# Binding a Flavobacteriales dehydratase

A loop phenylalanine lies at the heart of this site on (3R)-hydroxymyristoyl-[acyl-carrier-protein] dehydratase from Flavobacteriales, where two helices of a 65-residue minibinder meet the target. Nothing here has been assayed: all structures and effects on binding are computed predictions.

Target sequence: MEIKEDLINIHHFLPHREPMLMADYILELTKEKVVTSFEIKEDNIFVHNDEFVEAGLIENLAQTCSSILGQSFFENPEADTKVIGFITNIKKIELFALPKTGDKIISKASLISQYENICTIFCETFNQGELLIRAEINLLFRK

Starting binder: SVDVFNEQMEKALEKYPNRSLQHAITLFEMLNRYESVAVFDKEQQERLDRIKEKVRKMIEEKLAQ

A model of the two together, with the target as the first chain:
Amino acid sequence: MEIKEDLINIHHFLPHREPMLMADYILELTKEKVVTSFEIKEDNIFVHNDEFVEAGLIENLAQTCSSILGQSFFENPEADTKVIGFITNIKKIELFALPKTGDKIISKASLISQYENICTIFCETFNQGELLIRAEINLLFRK
Amino acid sequence: SVDVFNEQMEKALEKYPNRSLQHAITLFEMLNRYESVAVFDKEQQERLDRIKEKVRKMIEEKLAQ
Repeated sequence: MEIKEDLINIHHFLPHREPMLMADYILELTKEKVVTSFEIKEDNIFVHNDEFVEAGLIENLAQTCSSILGQSFFENPEADTKVIGFITNIKKIELFALPKTGDKIISKASLISQYENICTIFCETFNQGELLIRAEINLLFRK
Repeated sequence: SVDVFNEQMEKALEKYPNRSLQHAITLFEMLNRYESVAVFDKEQQERLDRIKEKVRKMIEEKLAQ
């Protein structure tokens, strides 16, 4: 799976806006995978002593995972495909490191399984190849 | 840490006090999300509850418009 060179602004997939937006661009998008980028700016609400803290990383992962639900609208904006979904829980959270202001983090979310209206998604975030955090996120959606 | 999170949320509320309905909803979702994955002691939980109450009131005010 290759990263697309064309950048898609993630605000087209999410209702979040500044200062609550914790992802910038979609770099790769398929039915089962999404990759995002996010630049950590010094005025970000989750920056503490030059570090982007765990709560910010979790929010970045959550927004990355949620964009999987929005891709059907993006691909066919005229379809009546309003998907109502939310994250039901985040489990198996492992924090390895925190990034700093100026860093660009890459988050990858991959669909592991889907049964009816429940999706399990495996998520990881990297800083220049260094793993920062990983988790499994369950989404519940309905029409 | 949980104390840092509470401080960050309090500062965010001070800096952005009267944002849109969507801002308040996404903030409320974020508060609930971190609450579900972190461990708060009694004092920390009370502080978070006060933050959540402020956000809940913001949502109610925006819906009443």

In the binder's first helix, F5, Q8 and M9 gather around that phenylalanine, target F46. The second helix runs from target P15 and M20 to I58 and I93, with binder R33 forming a salt bridge to target E59. Each variant is made from, and compared with, the incumbent, meaning the best design so far.

## 1. A12V+Y34N

Problem: Is A12V+Y34N expected to keep, gain or lose binding?

Solution: It is expected to lose binding, so the starting design stays. Binder V12 reaches target P19, whereas alanine only grazes I45. However, the short N34 gives up tyrosine's packing on target A55 and I58, and binder Q8 loses its hydrogen bond and packing with target F46. These losses may outweigh new packing here and elsewhere, though neither mutation is tested alone.

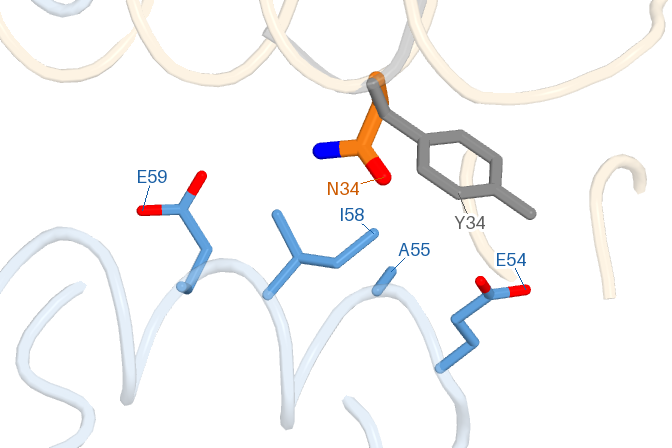
Y34N near target A55 and I58, with the old side chain gray, the new one orange and target residues blue. The close-ups each come from a single predicted structure, whose polar contacts are dashed; the description keeps to bonds found in a majority of the models.

## 2. M9Y+H23I

Problem: What is M9Y+H23I likely to do to binding?

Solution: It is likely to diminish it greatly, and the variant cannot be placed reliably on the target. In the incumbent, M9 rests against target F46 while H23 skims target P19 and M20. A rigid tyrosine might crowd F46, or the branched isoleucine might fit poorly against the loop.

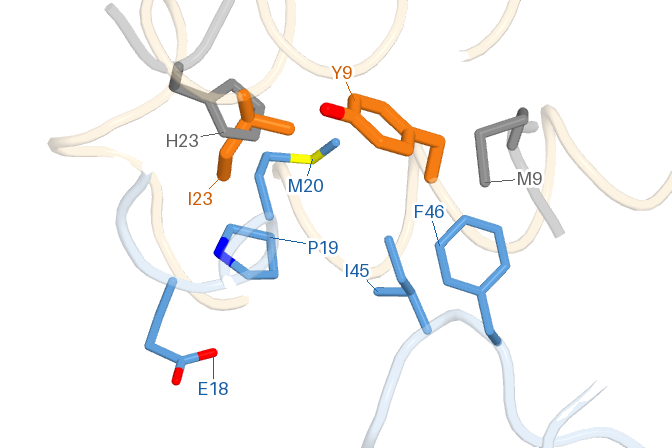
M9Y+H23I laid onto the earlier design's pose, near target P19, M20 and F46.

## 3. F5L+H23L

Problem: Does F5L+H23L improve complementarity with the target?

Solution: No, predicted binding is far worse, with no dependable bound arrangement. Leucine replaces the binder ring that lies against target F46 and A55, and position 23 again loses its polar groups. Either change could be responsible.

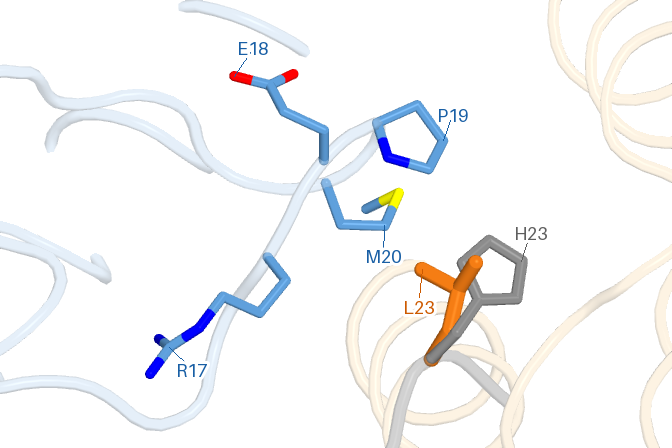
H23L beside target R17, E18, P19 and M20.

## 4. Y34F

Problem: Should we expect Y34F to keep, gain or lose binding?

Solution: Expect a large loss. Binder Y34, in the second helix, lies against target A55 and I58. Phenylalanine keeps the ring and drops only the hydroxyl, yet the binder's placement becomes uncertain. The incumbent's packing contacts do not explain this.

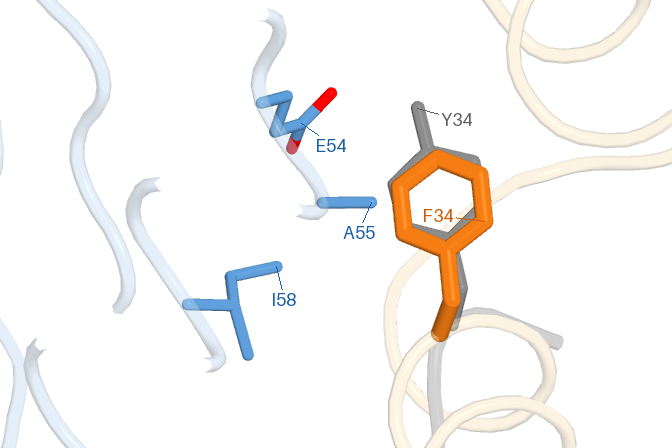
Y34F beside target E54, A55 and I58.

## 5. H23N

Problem: How is H23N likely to affect binding?

Solution: It is likely to enhance it, and this variant becomes the incumbent. Where histidine only brushes target P19 and M20, binder N23 hydrogen-bonds to the backbone of target E18 and packs against M20. A compact amide seems to have the reach and polarity for this loop, offering a bond that isoleucine and leucine side chains cannot make.

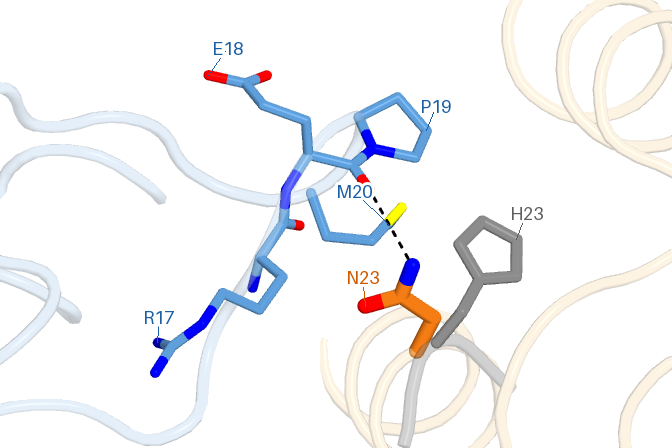
H23N beside target E18, P19 and M20.

## 6. F5T+Y34A

Problem: Does F5T+Y34A make a better fit at the interface?

Solution: No, modelled binding worsens sharply and no clear docking emerges. Small side chains replace the binder rings covering target F46, A55 and I58. Lost nonpolar packing is a plausible cause, but its division between the two helices is unknown.

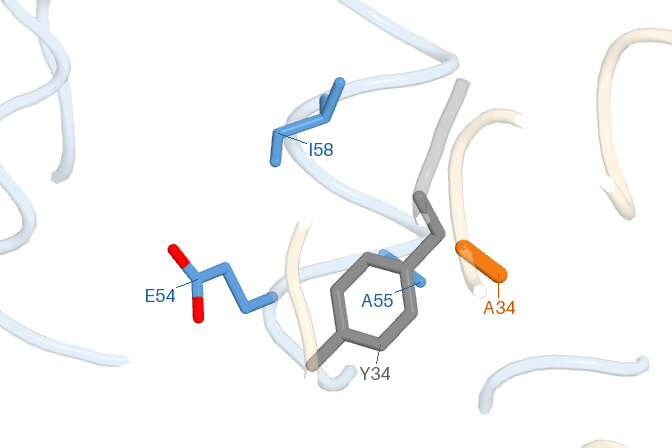
Y34A near target E54, A55 and I58.

## 7. V4Q

Problem: Is V4Q predicted to keep, gain or lose binding?

Solution: It is predicted to lose a great deal. Near the start of the binder's first helix, valine and glutamine both touch target H48, so the contacts leave the loss unexplained. Keeping a contact does not guarantee that a longer, polar side chain serves equally well.

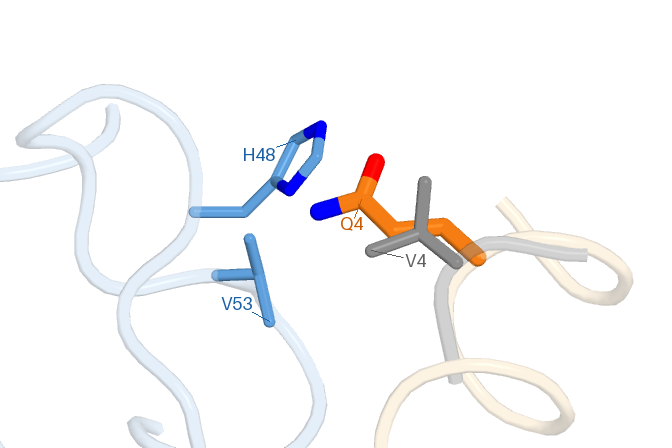
V4Q beside target H48 and V53.

## 8. Q22Y

Problem: What is the likely effect of Q22Y on binding?

Solution: Binding likely diminishes. Early in the second helix, tyrosine retains glutamine's contact with target P15 and adds H16, but neighbouring binder N23 comes away from target M20. The larger ring may gain its contact at the expense of the fit next door.

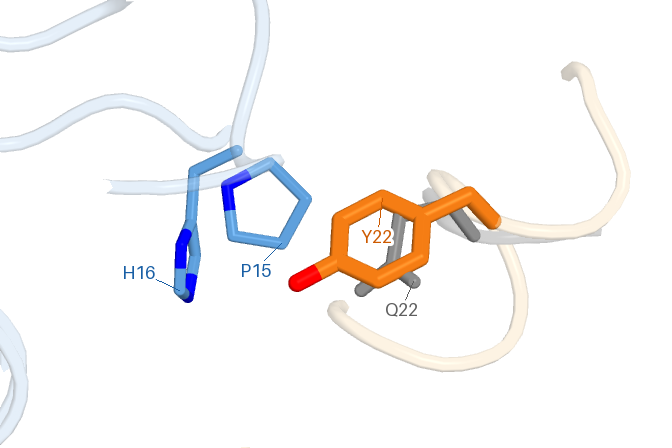
Q22Y beside target P15 and H16.

## 9. V37S

Problem: Does V37S improve complementarity at the interface?

Solution: No, computed binding is much worse, and the binder has no trustworthy position. Binder V37 meets target I93 at one end of the interface. Serine is smaller and polar, which probably makes it a poor partner for that hydrocarbon side chain.

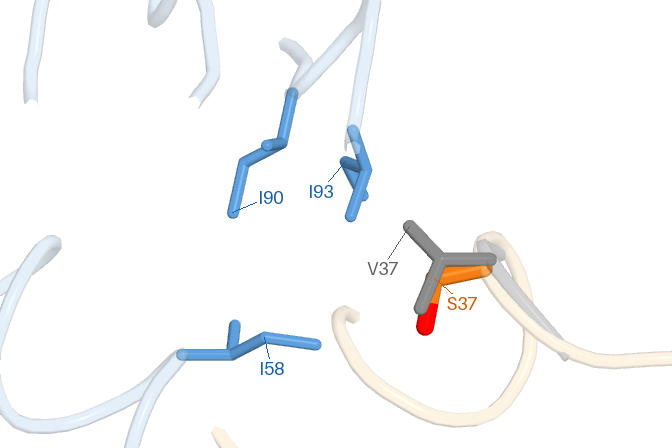
V37S laid onto the earlier design's pose, near target I58, I90 and I93.

## 10. E29R

Problem: Would you expect E29R to keep, gain or lose binding?

Solution: A large loss is predicted. Neither side chain at binder position 29 holds a lasting target contact. On the other helix, binder Q8 trades target F46 for a backbone hydrogen bond to V47 and packing on H48, while binder A12 meets target I45. The charge reversal may act indirectly, but the contacts do not show how.

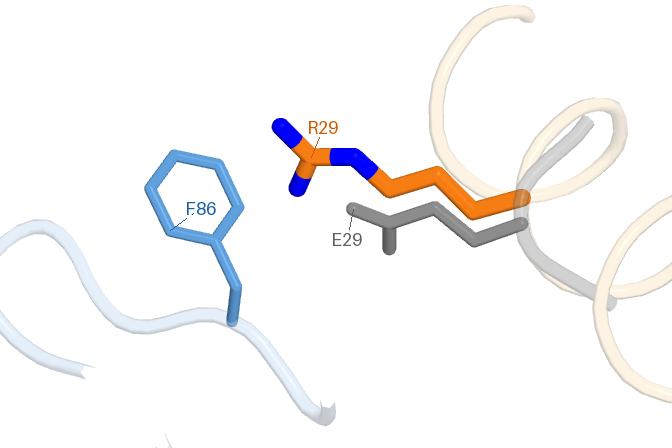
E29R shown with target F86.

## 11. V4Q+R33H

Problem: What is V4Q+R33H likely to do to binding?

Solution: It is likely to weaken it severely, leaving the bound geometry unresolved. Binder R33 pairs its charge with target E59 and lies along I58, A62 and I90. The shorter, mostly neutral histidine is unlikely to do both jobs. Still, V4Q is very costly alone, so the effect of R33H is unknown.

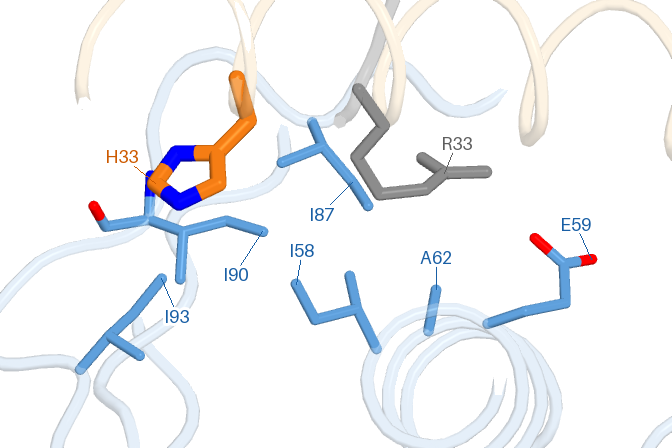
R33H among target I58, E59, A62 and I90.

## 12. Q8H

Problem: Does Q8H improve the match to the target?

Solution: No, predicted binding falls steeply, with no reliable pose to inspect. Binder Q8 packs against target F46 and hydrogen-bonds to its backbone. A stiff imidazole ring may be hard to accommodate where the flexible glutamine fits.

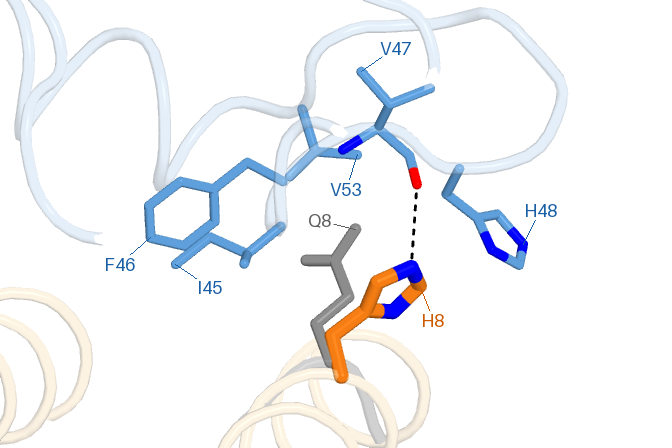
Q8H near target F46, H48 and V53.

## 13. F5L+N23H

Problem: Is F5L+N23H likely to keep, gain or lose binding?

Solution: It is likely to lose heavily, and its placement is uncertain. The pair removes the binder ring beside target F46 and A55, along with the amide that bonds to target E18. Histidine has already fared worse than asparagine at position 23, and F5L may add to that cost.

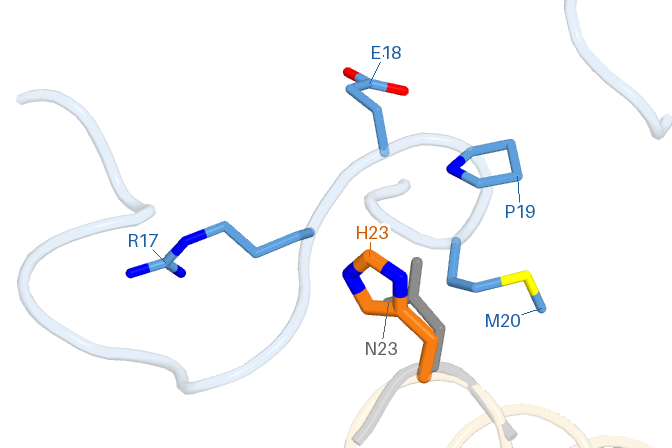
N23H laid onto the earlier design's pose, beside target E18, P19 and M20.

## 14. Q8L+V37I

Problem: How is binding likely to respond to Q8L+V37I?

Solution: It is likely to strengthen, and both mutations join H23N in the incumbent. Binder L8 gives up glutamine's hydrogen bond but keeps packing against target F46 and adds H48 and V53. Binder I37 retains target I93 and also reaches I58 and I90. Elsewhere, binder A12 settles against target I45, and binder Y34 hydrogen-bonds to target E54. Fuller nonpolar packing plausibly explains the gain, though neither mutation can be credited alone.

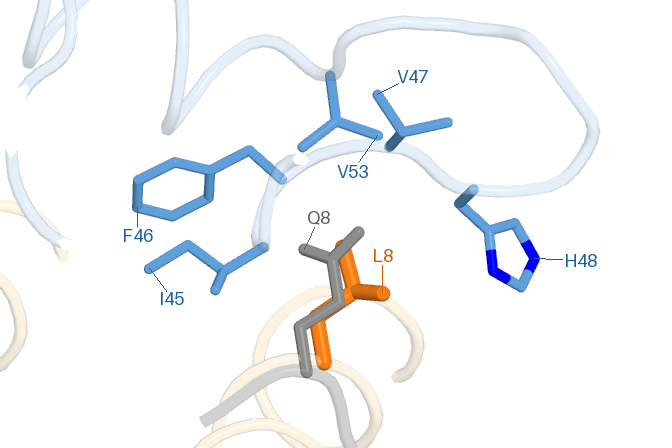
Q8L near target F46, H48 and V53.

## 15. M30I+Y34W

Problem: Does M30I+Y34W improve complementarity?

Solution: No, predicted binding is about the same, so the incumbent stays. Binder I30 keeps methionine's contacts with target F46 and E59 but loses M20. Binder W34 keeps target A55, loses I58 and packs against E54 in place of the hydrogen bond. Both mutations may be tolerated, or their effects may cancel.

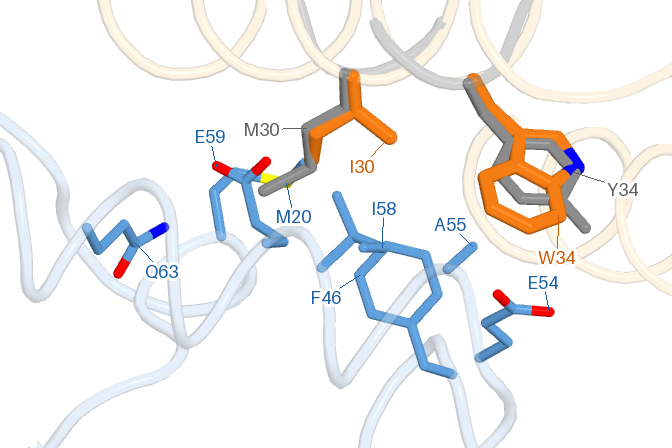
M30I+Y34W among target M20, F46, E54, A55, I58 and E59.

## 16. Y16R+Y34I

Problem: Should Y16R+Y34I be expected to keep, gain or lose binding?

Solution: It is expected to lose binding. In the binder's loop, R16 fails to maintain tyrosine's contact with target P19. Binder I34 still touches target A55 and I58 but cannot hydrogen-bond to E54, and binder R33 loses target I58. Removing either aromatic ring could contribute.

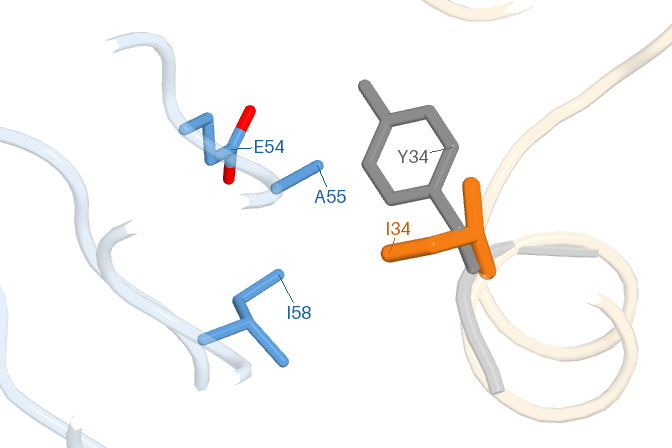
Y34I beside target E54, A55 and I58.

## 17. Y16I+Y34R

Problem: What is Y16I+Y34R likely to do to binding?

Solution: It is likely to diminish it greatly. Binder I16 preserves the contact with target P19. Binder R34 turns the hydrogen bond with target E54 into a salt bridge but abandons A55 and I58, and binder R33 also leaves I58. Charge pairing may not repay the lost packing, although Y16I could share the blame.

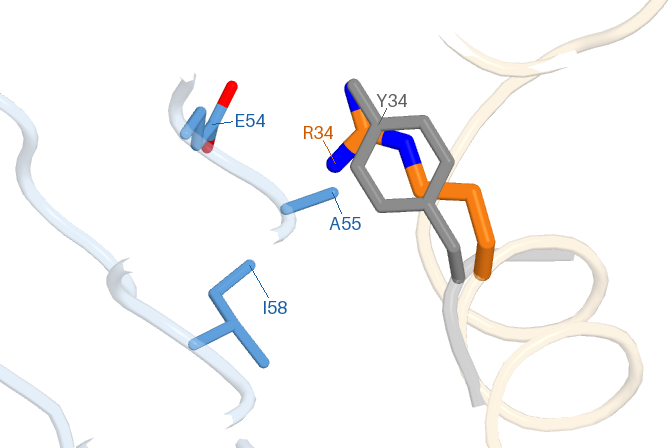
Y34R beside target E54, A55 and I58.

## 18. L8F

Problem: Does L8F improve the fit against the target?

Solution: No, modelled binding is far worse, and no convincing complex emerges. Binder L8 nestles among target F46, H48 and V53. As with histidine earlier, a flat, rigid ring may be a poor shape for this space, even when it is hydrophobic.

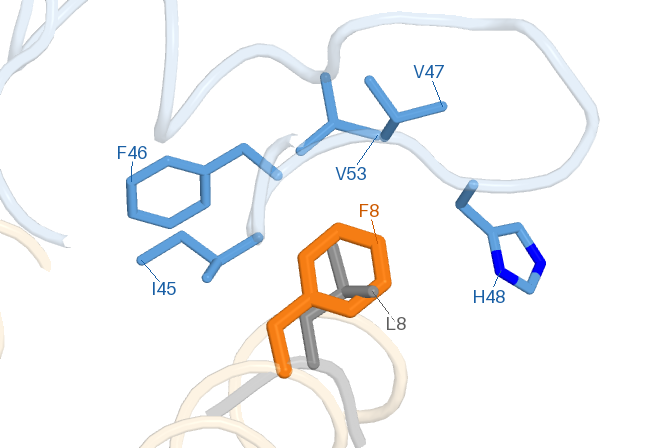
L8F near target F46, H48 and V53.

## What this target wants

The best design carries Q8L+H23N+V37I. It is predicted to bind far better than the starting binder, and its interface is modelled with confidence.

Final binder: SVDVFNELMEKALEKYPNRSLQNAITLFEMLNRYESIAVFDKEQQERLDRIKEKVRKMIEEKLAQ

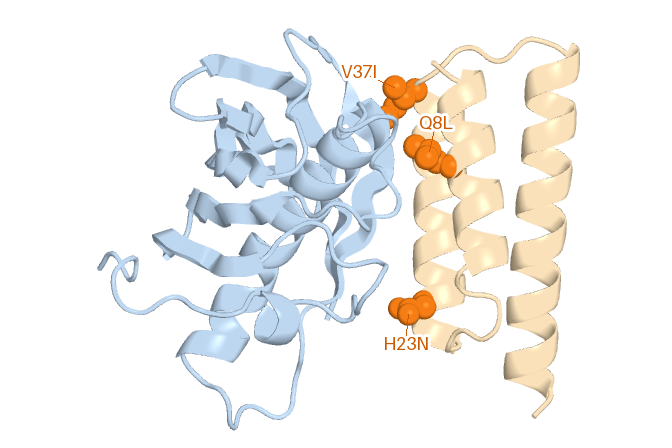
The final complex, with the target pale blue, the binder pale orange and the side chains of Q8L+H23N+V37I as orange spheres.

The predictions favor closely fitted nonpolar side chains around target F46 and H48, supplied by binder V4, F5, L8, M9 and M30. They also favor a branched aliphatic residue, binder I37, against target I58, I90 and I93, though the gain from L8 and I37 is seen only as a pair.

Along the target loop from P15 to M20, the preferred binder has a small amide at position 23 to bond with the backbone, surrounded by packing from Y16, Q22, T26 and L27. Binder R33 and Y34 each combine packing with a polar link, to target E59 and E54 respectively. Tryptophan at binder position 34 is tolerated alongside M30I.

The predictions argue against histidine or phenylalanine at binder position 8, glutamine at 4, tyrosine at 22, arginine at 29 and serine at 37. Even the conservative Y34F fares very poorly in the starting design. Replacing F5 or R33 also looks risky, but that evidence comes only from paired mutations. Overall, they favor new contacts that leave the surrounding packing intact.